The starting design was a 94-residue helical minibinder modelled against a DUF2141 domain-containing protein from Herpetosiphon.

Target sequence: MLLMACGSGNSSTKPVQIRVHNATDRGIREVWLGSSGYTDSEPARNLAAGATSAYIGFETALPNYYQLNIAMDDGERYLGIADPNPMFGQDDLPPGNYQFEISLVNDEPVVTIVQQ

Starting binder: SDLEALKEMMKKLKNKGLETADAIIAWAKKGLEKGELTHAQIRAILYIVSRKSSKGASRLFKIISKFLSEDEMNEFFKKFFALREAVEEVEKAQ

The two are predicted to dock like this:
């Protein structure tokens, strides 16, 4: 039995599972994802360049726009706004496992959603 | 409420002839430097900019972050997301 499958603090039972991948060449201290009601969400923390967080669970489908509060190790802060995912269009994210990939292009965040 | 602040800010920006994301950001930066904007007004401005330009929204968020503490920025983000949800709910219900 893998401890990671059992020990992720109750979030593993929630229908929408999101993990964050740091596709930048910089360290990310925190990534906060928007959620309804401000409840139950913990930030992804301490993502070295190229690292991927554990899954963060959400009780309900999230809106088709996704806003990320991205705090870099060096104190810079970015608002990530995912481009609309062609697969989902205007629909909320259905139950499933997703990776939110954060990159910087010309010092601007680009957030891409990849269904796992 | 943040919805009332948004309606008032839209009217204010229109009356000032501030229509592009860049113009709104420059105006907001001056307001931030002078300490003349409430957090609700700043969230409204960010919402307005976000509907015009995602690049502009990201730039403005970065500017805002220089005037708020870490805790204030995290709370600001949560309330900004709530404002976006509130606008969507009003639009869906009507």
């Amino acid at each position: 039995m893998l401890l990671m499958a059992c020990g992720s603090g109750n979030s593993s039972t929630k229908p929408v599972q999101i993990r964050v991948h740091n596709a930048t060449d910089r360290g990310i201290r925190e990534v906060w994802l928007g959620s309804s009601g401000y409840t139950d969400s913990e930030p992804a923390r301490n993502l070295a360049a190229g690292a991927t967080s554990a899954y963060i669970g959400f009780e309900t489908a999230l809106p088709n726009y996704y806003q990320l509060n991205i705090a870099m190790d060096d104190g810079e802060r970015y608002l990530g706004i995912a481009d609309p995912n062609p697969m989902f269009g205007q629909d909320d994210l259905p139950p499933g496992n997703y990776q939110f990939e954060i990159s910087l292009v010309n010092d601007e965040p680009v957030v891409t959603i990849v269904q796992q | 409420s943040d919805l009332e602040a948004l309606k008032e800010m839209m009217k204010k920006l229109k009356n000032k002839g501030l229509e592009t994301a860049d113009a709104i950001i420059a105006w907001a930066k001056k307001g931030l430097e002078k300490g003349e904007l409430t957090h609700a007004q700043i969230r409204a401005i960010l919402y307005i900019v976000s509907r015009k330009s995602s690049k502009g929204a990201s730039r403005l968020f970065k500017i805002i972050s220089k005037f708020l503490s870490e805790d204030e920025m995290n709370e600001f983000f949560k309330k900004f997301f709530a404002l976006r949800e509130a606008v969507e709910e009003v639009e869906k219900a009507q």

The binder laid helices 4 and 5 across the target's strands and neighboring loops. Its F61, F77 and F81 supplied aromatic packing, while its K55, K62 and E70 formed salt bridges. All structures and effects described here came from computational prediction, not from measurement. Each design altered the binder and was compared with the baseline, the best design up to that point.

## Design 1: N74->W

N74, on helix 5, hydrogen-bonded to target W32, N69 and R77. Tryptophan here was strongly disfavored by the calculation. No reliable binding pose emerged, perhaps because the large ring could not fit among these side chains.

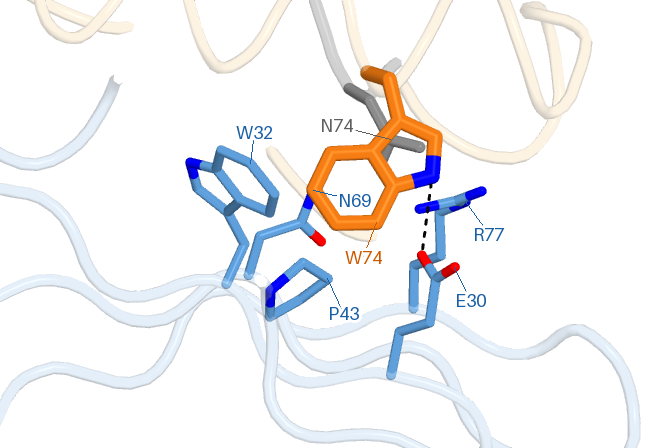
N74->W near target W32, N69 and R77, with the old side chain gray, the new one orange and target residues blue. Throughout, dashed lines are the polar contacts of just the one model drawn; only those that persist from model to model count as bonds in the text.

## Design 2: K62->Y

K62, on helix 4, formed salt bridges with target E76 and D107. The predicted effect of tyrosine was negative. It packed against and hydrogen-bonded to E76, but a neutral ring probably could not replace a positive charge between two carboxylates.

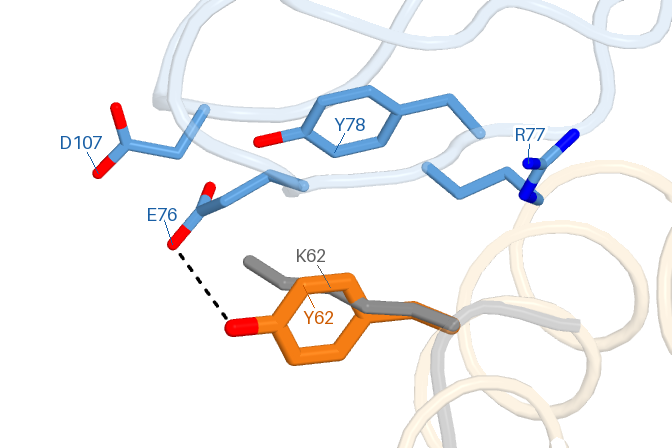
K62->Y beside target E76 and D107.

## Design 3: S58->K

S58, on helix 4, touched only target P109. The calculation favored lysine, which entered the baseline. Its longer chain also reached target I81, formed a salt bridge with E108 and hydrogen-bonded to the P109 backbone. These gains apparently outweighed the loss of binder K55's bridge to the same glutamate.

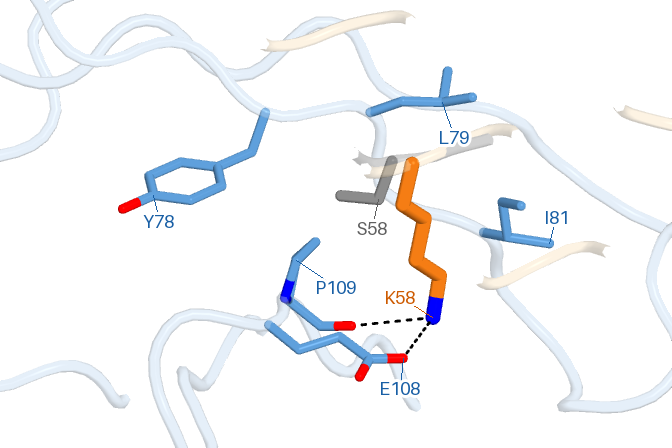
S58->K with target I81, E108 and P109.

## Design 4: R84->Q

In the baseline, R84 on helix 5 lay against target Y65 and Q67, hydrogen-bonding to the latter. Glutamine had a positive predicted effect and was kept. It preserved that bond and the Y65 packing, suggesting that a shorter, neutral side chain sufficed, though no new contact explained the gain.

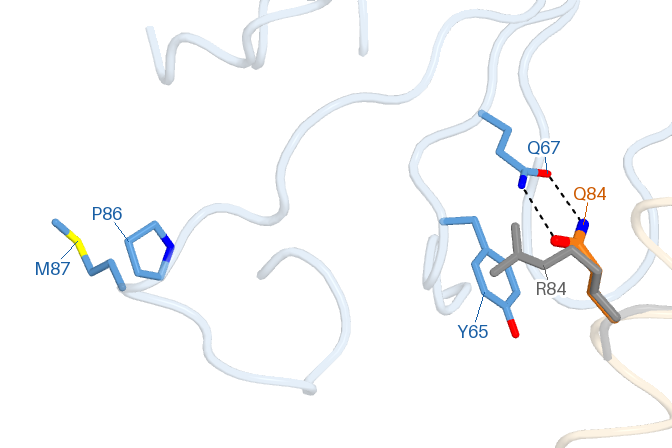
R84->Q beside target Y65 and Q67.

## Design 5: F81->L

F81, on helix 5, rested on the target loop at G34, S35 and S36. Leucine was favored and carried forward. It packed against target G34, S35, T39 and Q67, and its backbone hydrogen-bonded to that of G37. Neighboring contacts also shifted, so the smaller side chain may have let the helix settle differently against the loop.

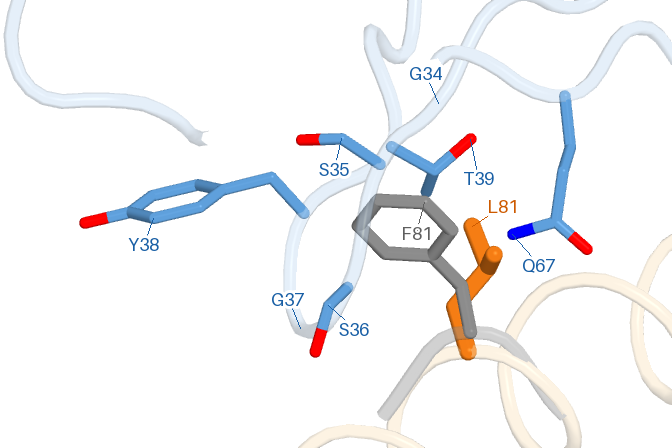
F81->L with target G34 through T39 and Q67.

## Design 6: K58->R + K66->T

On helix 4, K58 engaged target I81, E108 and P109, while K66 paired with target E76. The calculation disfavored the combination. Arginine kept the E108 salt bridge but lost the I81 packing and P109 hydrogen bond, and threonine made no lasting contact. Either substitution could have been responsible.

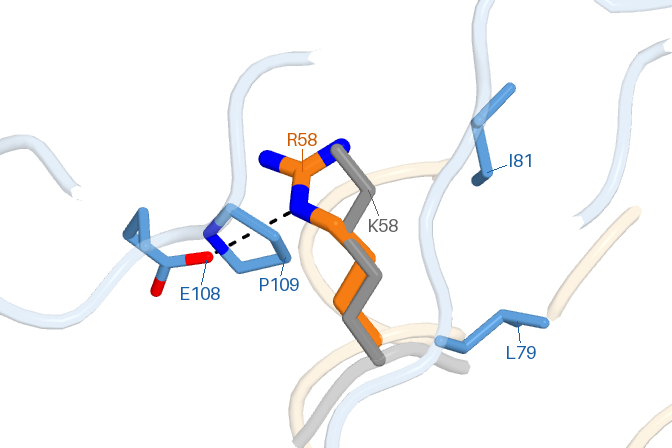
K58->R near target I81, E108 and P109.

## Design 7: E70->W + N74->M

E70, on helix 5, formed salt bridges with target R29 and R77, and N74 bonded to target W32, N69 and R77. Together the substitutions had a negative predicted effect. Tryptophan spread over target R29, E30, A71 and R77, while methionine only packed against W32. The added packing seemingly did not repay the lost polar interactions.

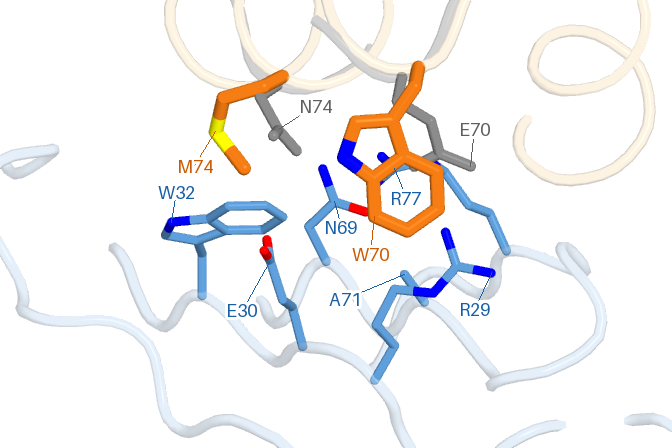
E70->W + N74->M among target R29, W32, N69 and R77.

## Design 8: K58->Y + K62->I

These two lysines supplied salt bridges to target E108, E76 and D107. Replacing both was strongly disfavored. Tyrosine touched target I81 and isoleucine target Y78, but the bridges were gone, suggesting that this acidic region needed positive charge as well as packing.

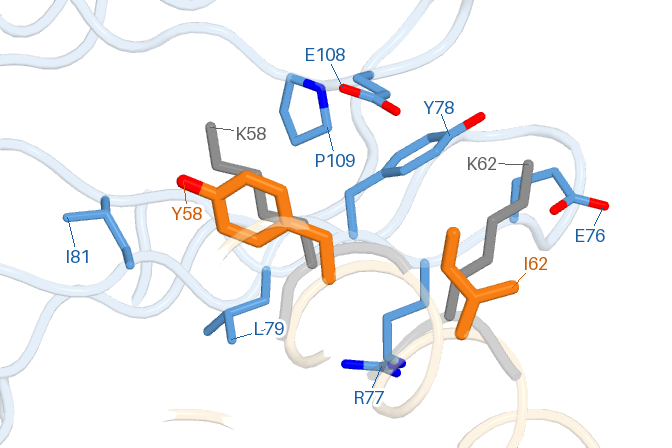
K58->Y + K62->I with target E76, Y78, I81 and E108.

## Design 9: F77->S

F77, on helix 5, covered target strand residues W32, Q67, L68 and N69. With serine, the predicted effect was strongly negative. It reached only N69, forming a hydrogen bond, and binder N74 lost contact with target W32. A small hydroxyl probably could not replace the surface buried by the ring.

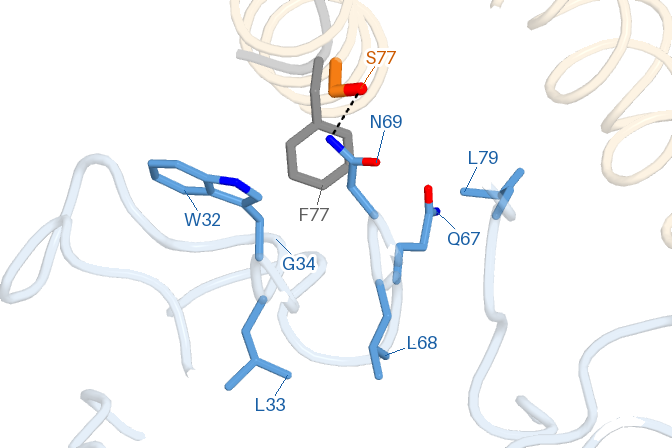
F77->S over target W32, Q67, L68 and N69.

## Design 10: K78->T

K78, on helix 5, leaned on target loop residue T39. Threonine left the prediction essentially unchanged, and the baseline stood. It had no stable partner on the target, implying that the lysine's contact contributed little.

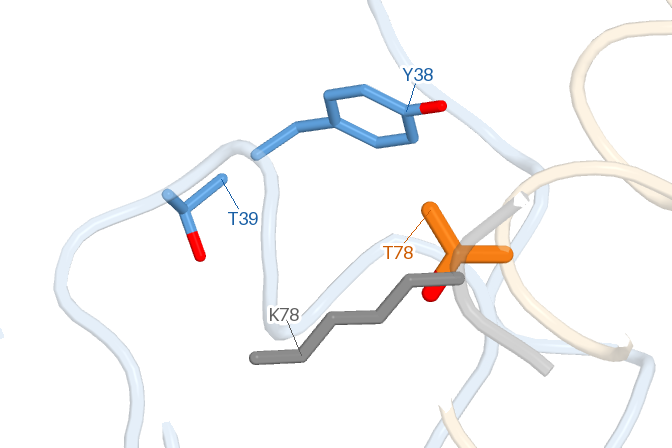
K78->T near target Y38 and T39.

## Design 11: N74->I

N74 still hydrogen-bonded to target W32, N69 and R77. The calculation was indifferent to isoleucine, so asparagine stayed. Isoleucine gave up those bonds but kept the W32 packing, while binder F61, M73 and K78 gained contacts. The bonds therefore appeared replaceable, given a compact side chain.

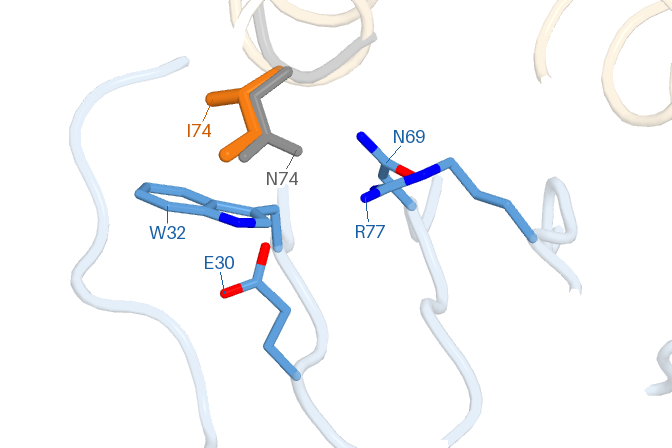
N74->I beside target W32, N69 and R77.

## Design 12: E70->D + E85->G

E70 paired with target R29 and R77, and E85, farther along helix 5, touched target S36 and G37. This combination was favored and became the baseline. Aspartate kept both salt bridges, while glycine only grazed the loop. A better-placed carboxylate or less crowding at the loop might have helped, but neither substitution was tested alone.

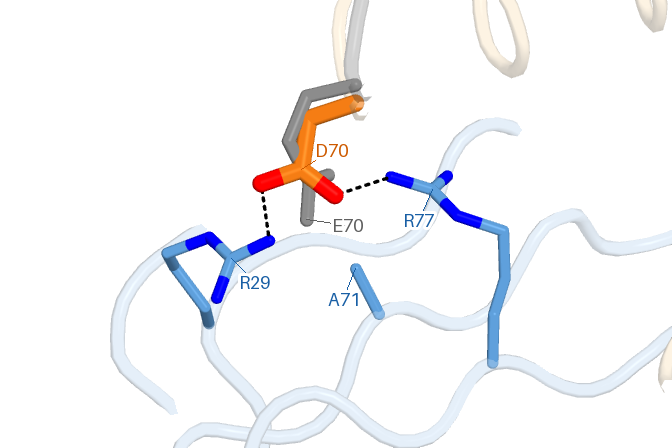
E70->D with target R29 and R77.

## Design 13: N74->H + L81->H

N74 now packed against target W32 and bonded to N69 and R77, while L81 sat against the target loop and Q67. The predicted effect of two histidines was negative. Binder H74 retained only the W32 packing. Binder H81 lost target T39 and G37 and hydrogen-bonded to Q67, which lost its bond to binder Q84. Disruption at either site could have accounted for the result.

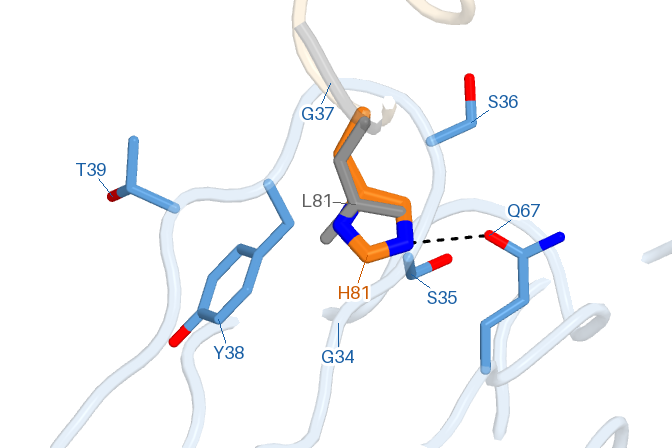
L81->H with target G34 through T39 and Q67.

## Design 14: A26->E

A26, on helix 2, had no persistent target contact. Glutamate was neutral in the calculation and was not kept. It also found no partner, presumably lying too far from the interface.

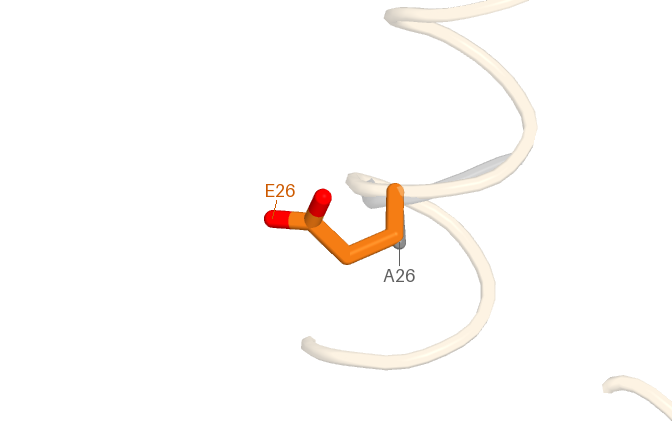
A26->E, with no target residue close enough to draw.

## Design 15: A23->D

A23 likewise sat on helix 2, clear of the target. Aspartate made no appreciable predicted difference, leaving the baseline in place. Its charge was probably too remote to matter.

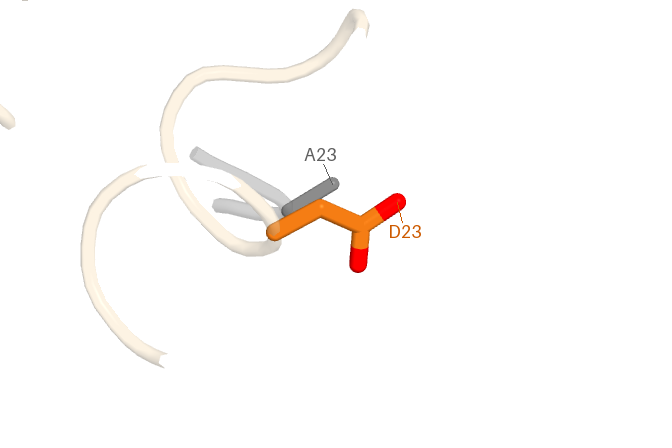
A23->D, with no target residue within drawing range.

## Design 16: F61->Y

F61, on helix 4, lay across target N69, R77, Y78 and L79. Tyrosine was neither favored nor disfavored, and phenylalanine remained. The new ring kept most of the packing and hydrogen-bonded to N69, a gain possibly offset by the cost of removing water from its hydroxyl.

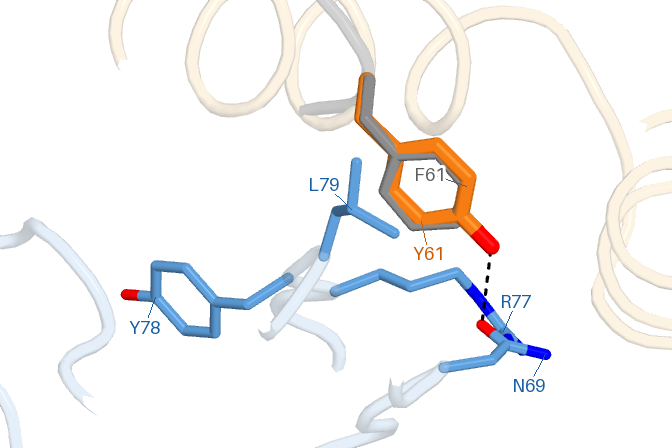
F61->Y against target N69, R77, Y78 and L79.

## Design 17: A57->G + F61->Y

A57, on helix 4, just brushed target L79, part of the patch covered by binder F61. The pair left the prediction about level and was not adopted. Glycine made no regular contact, tyrosine again bonded to target N69, and binder F77 reached target L79. The alanine methyl thus seemed dispensable.

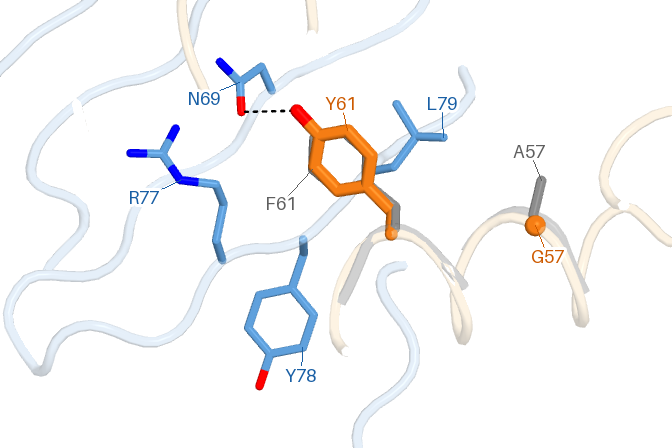
A57->G + F61->Y near target N69, R77, Y78 and L79.

## Design 18: A57->R

A57 offered only its glancing contact with target L79. The predicted effect of arginine was negligible, so alanine stayed. Arginine hydrogen-bonded to target Y65 and Q67 and packed against Y65 and L79. The contacts did not explain why these additions brought no gain.

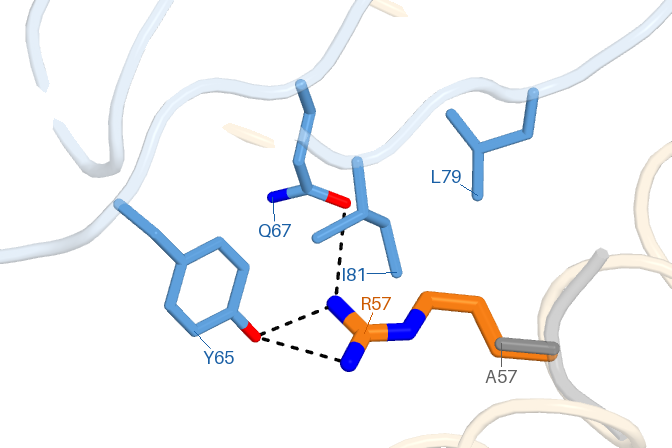
A57->R beside target Y65, Q67 and L79.

## The preferred interface

Design 12 was the best overall, and the calculation strongly favored it over the start. It carried S58->K + E70->D + F81->L + R84->Q + E85->G, and its interface was predicted with confidence.

Final binder: SDLEALKEMMKKLKNKGLETADAIIAWAKKGLEKGELTHAQIRAILYIVSRKSSKGAKRLFKIISKFLSDDEMNEFFKKFLALQGAVEEVEKAQ

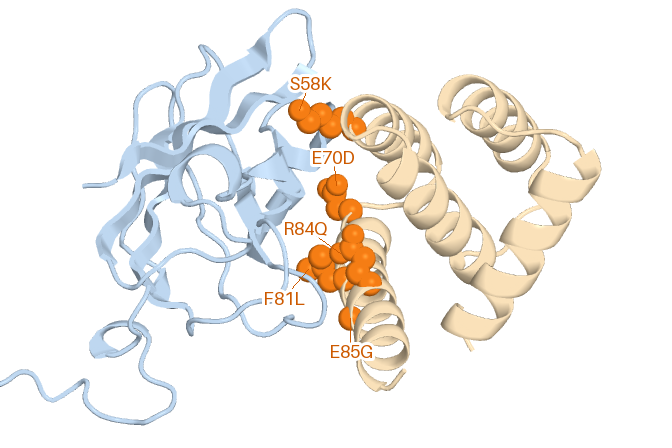
The final complex, with the target pale blue, the binder pale orange and side chains that differ from the start as orange spheres.

The predictions favored an aromatic center flanked by complementary charges. On the binder, that meant phenylalanine at 77 and phenylalanine or tyrosine at 61 over the target's strands. Lysines at 58 and 62 faced target E108, E76 and D107, and an acidic residue at 70 faced target R29 and R77. Toward the target's loops, the calculation preferred leucine at binder position 81 and glutamine at 84, with glycine at 85 favored in combination with aspartate at 70. Binder position 74 accepted asparagine or isoleucine, while the substitutions tried at 23, 26, 57 and 78 mattered little. The predictions argued most strongly against tryptophan at 74, shrinking F77 to serine, and trading the lysines at 58 and 62 together for uncharged packing.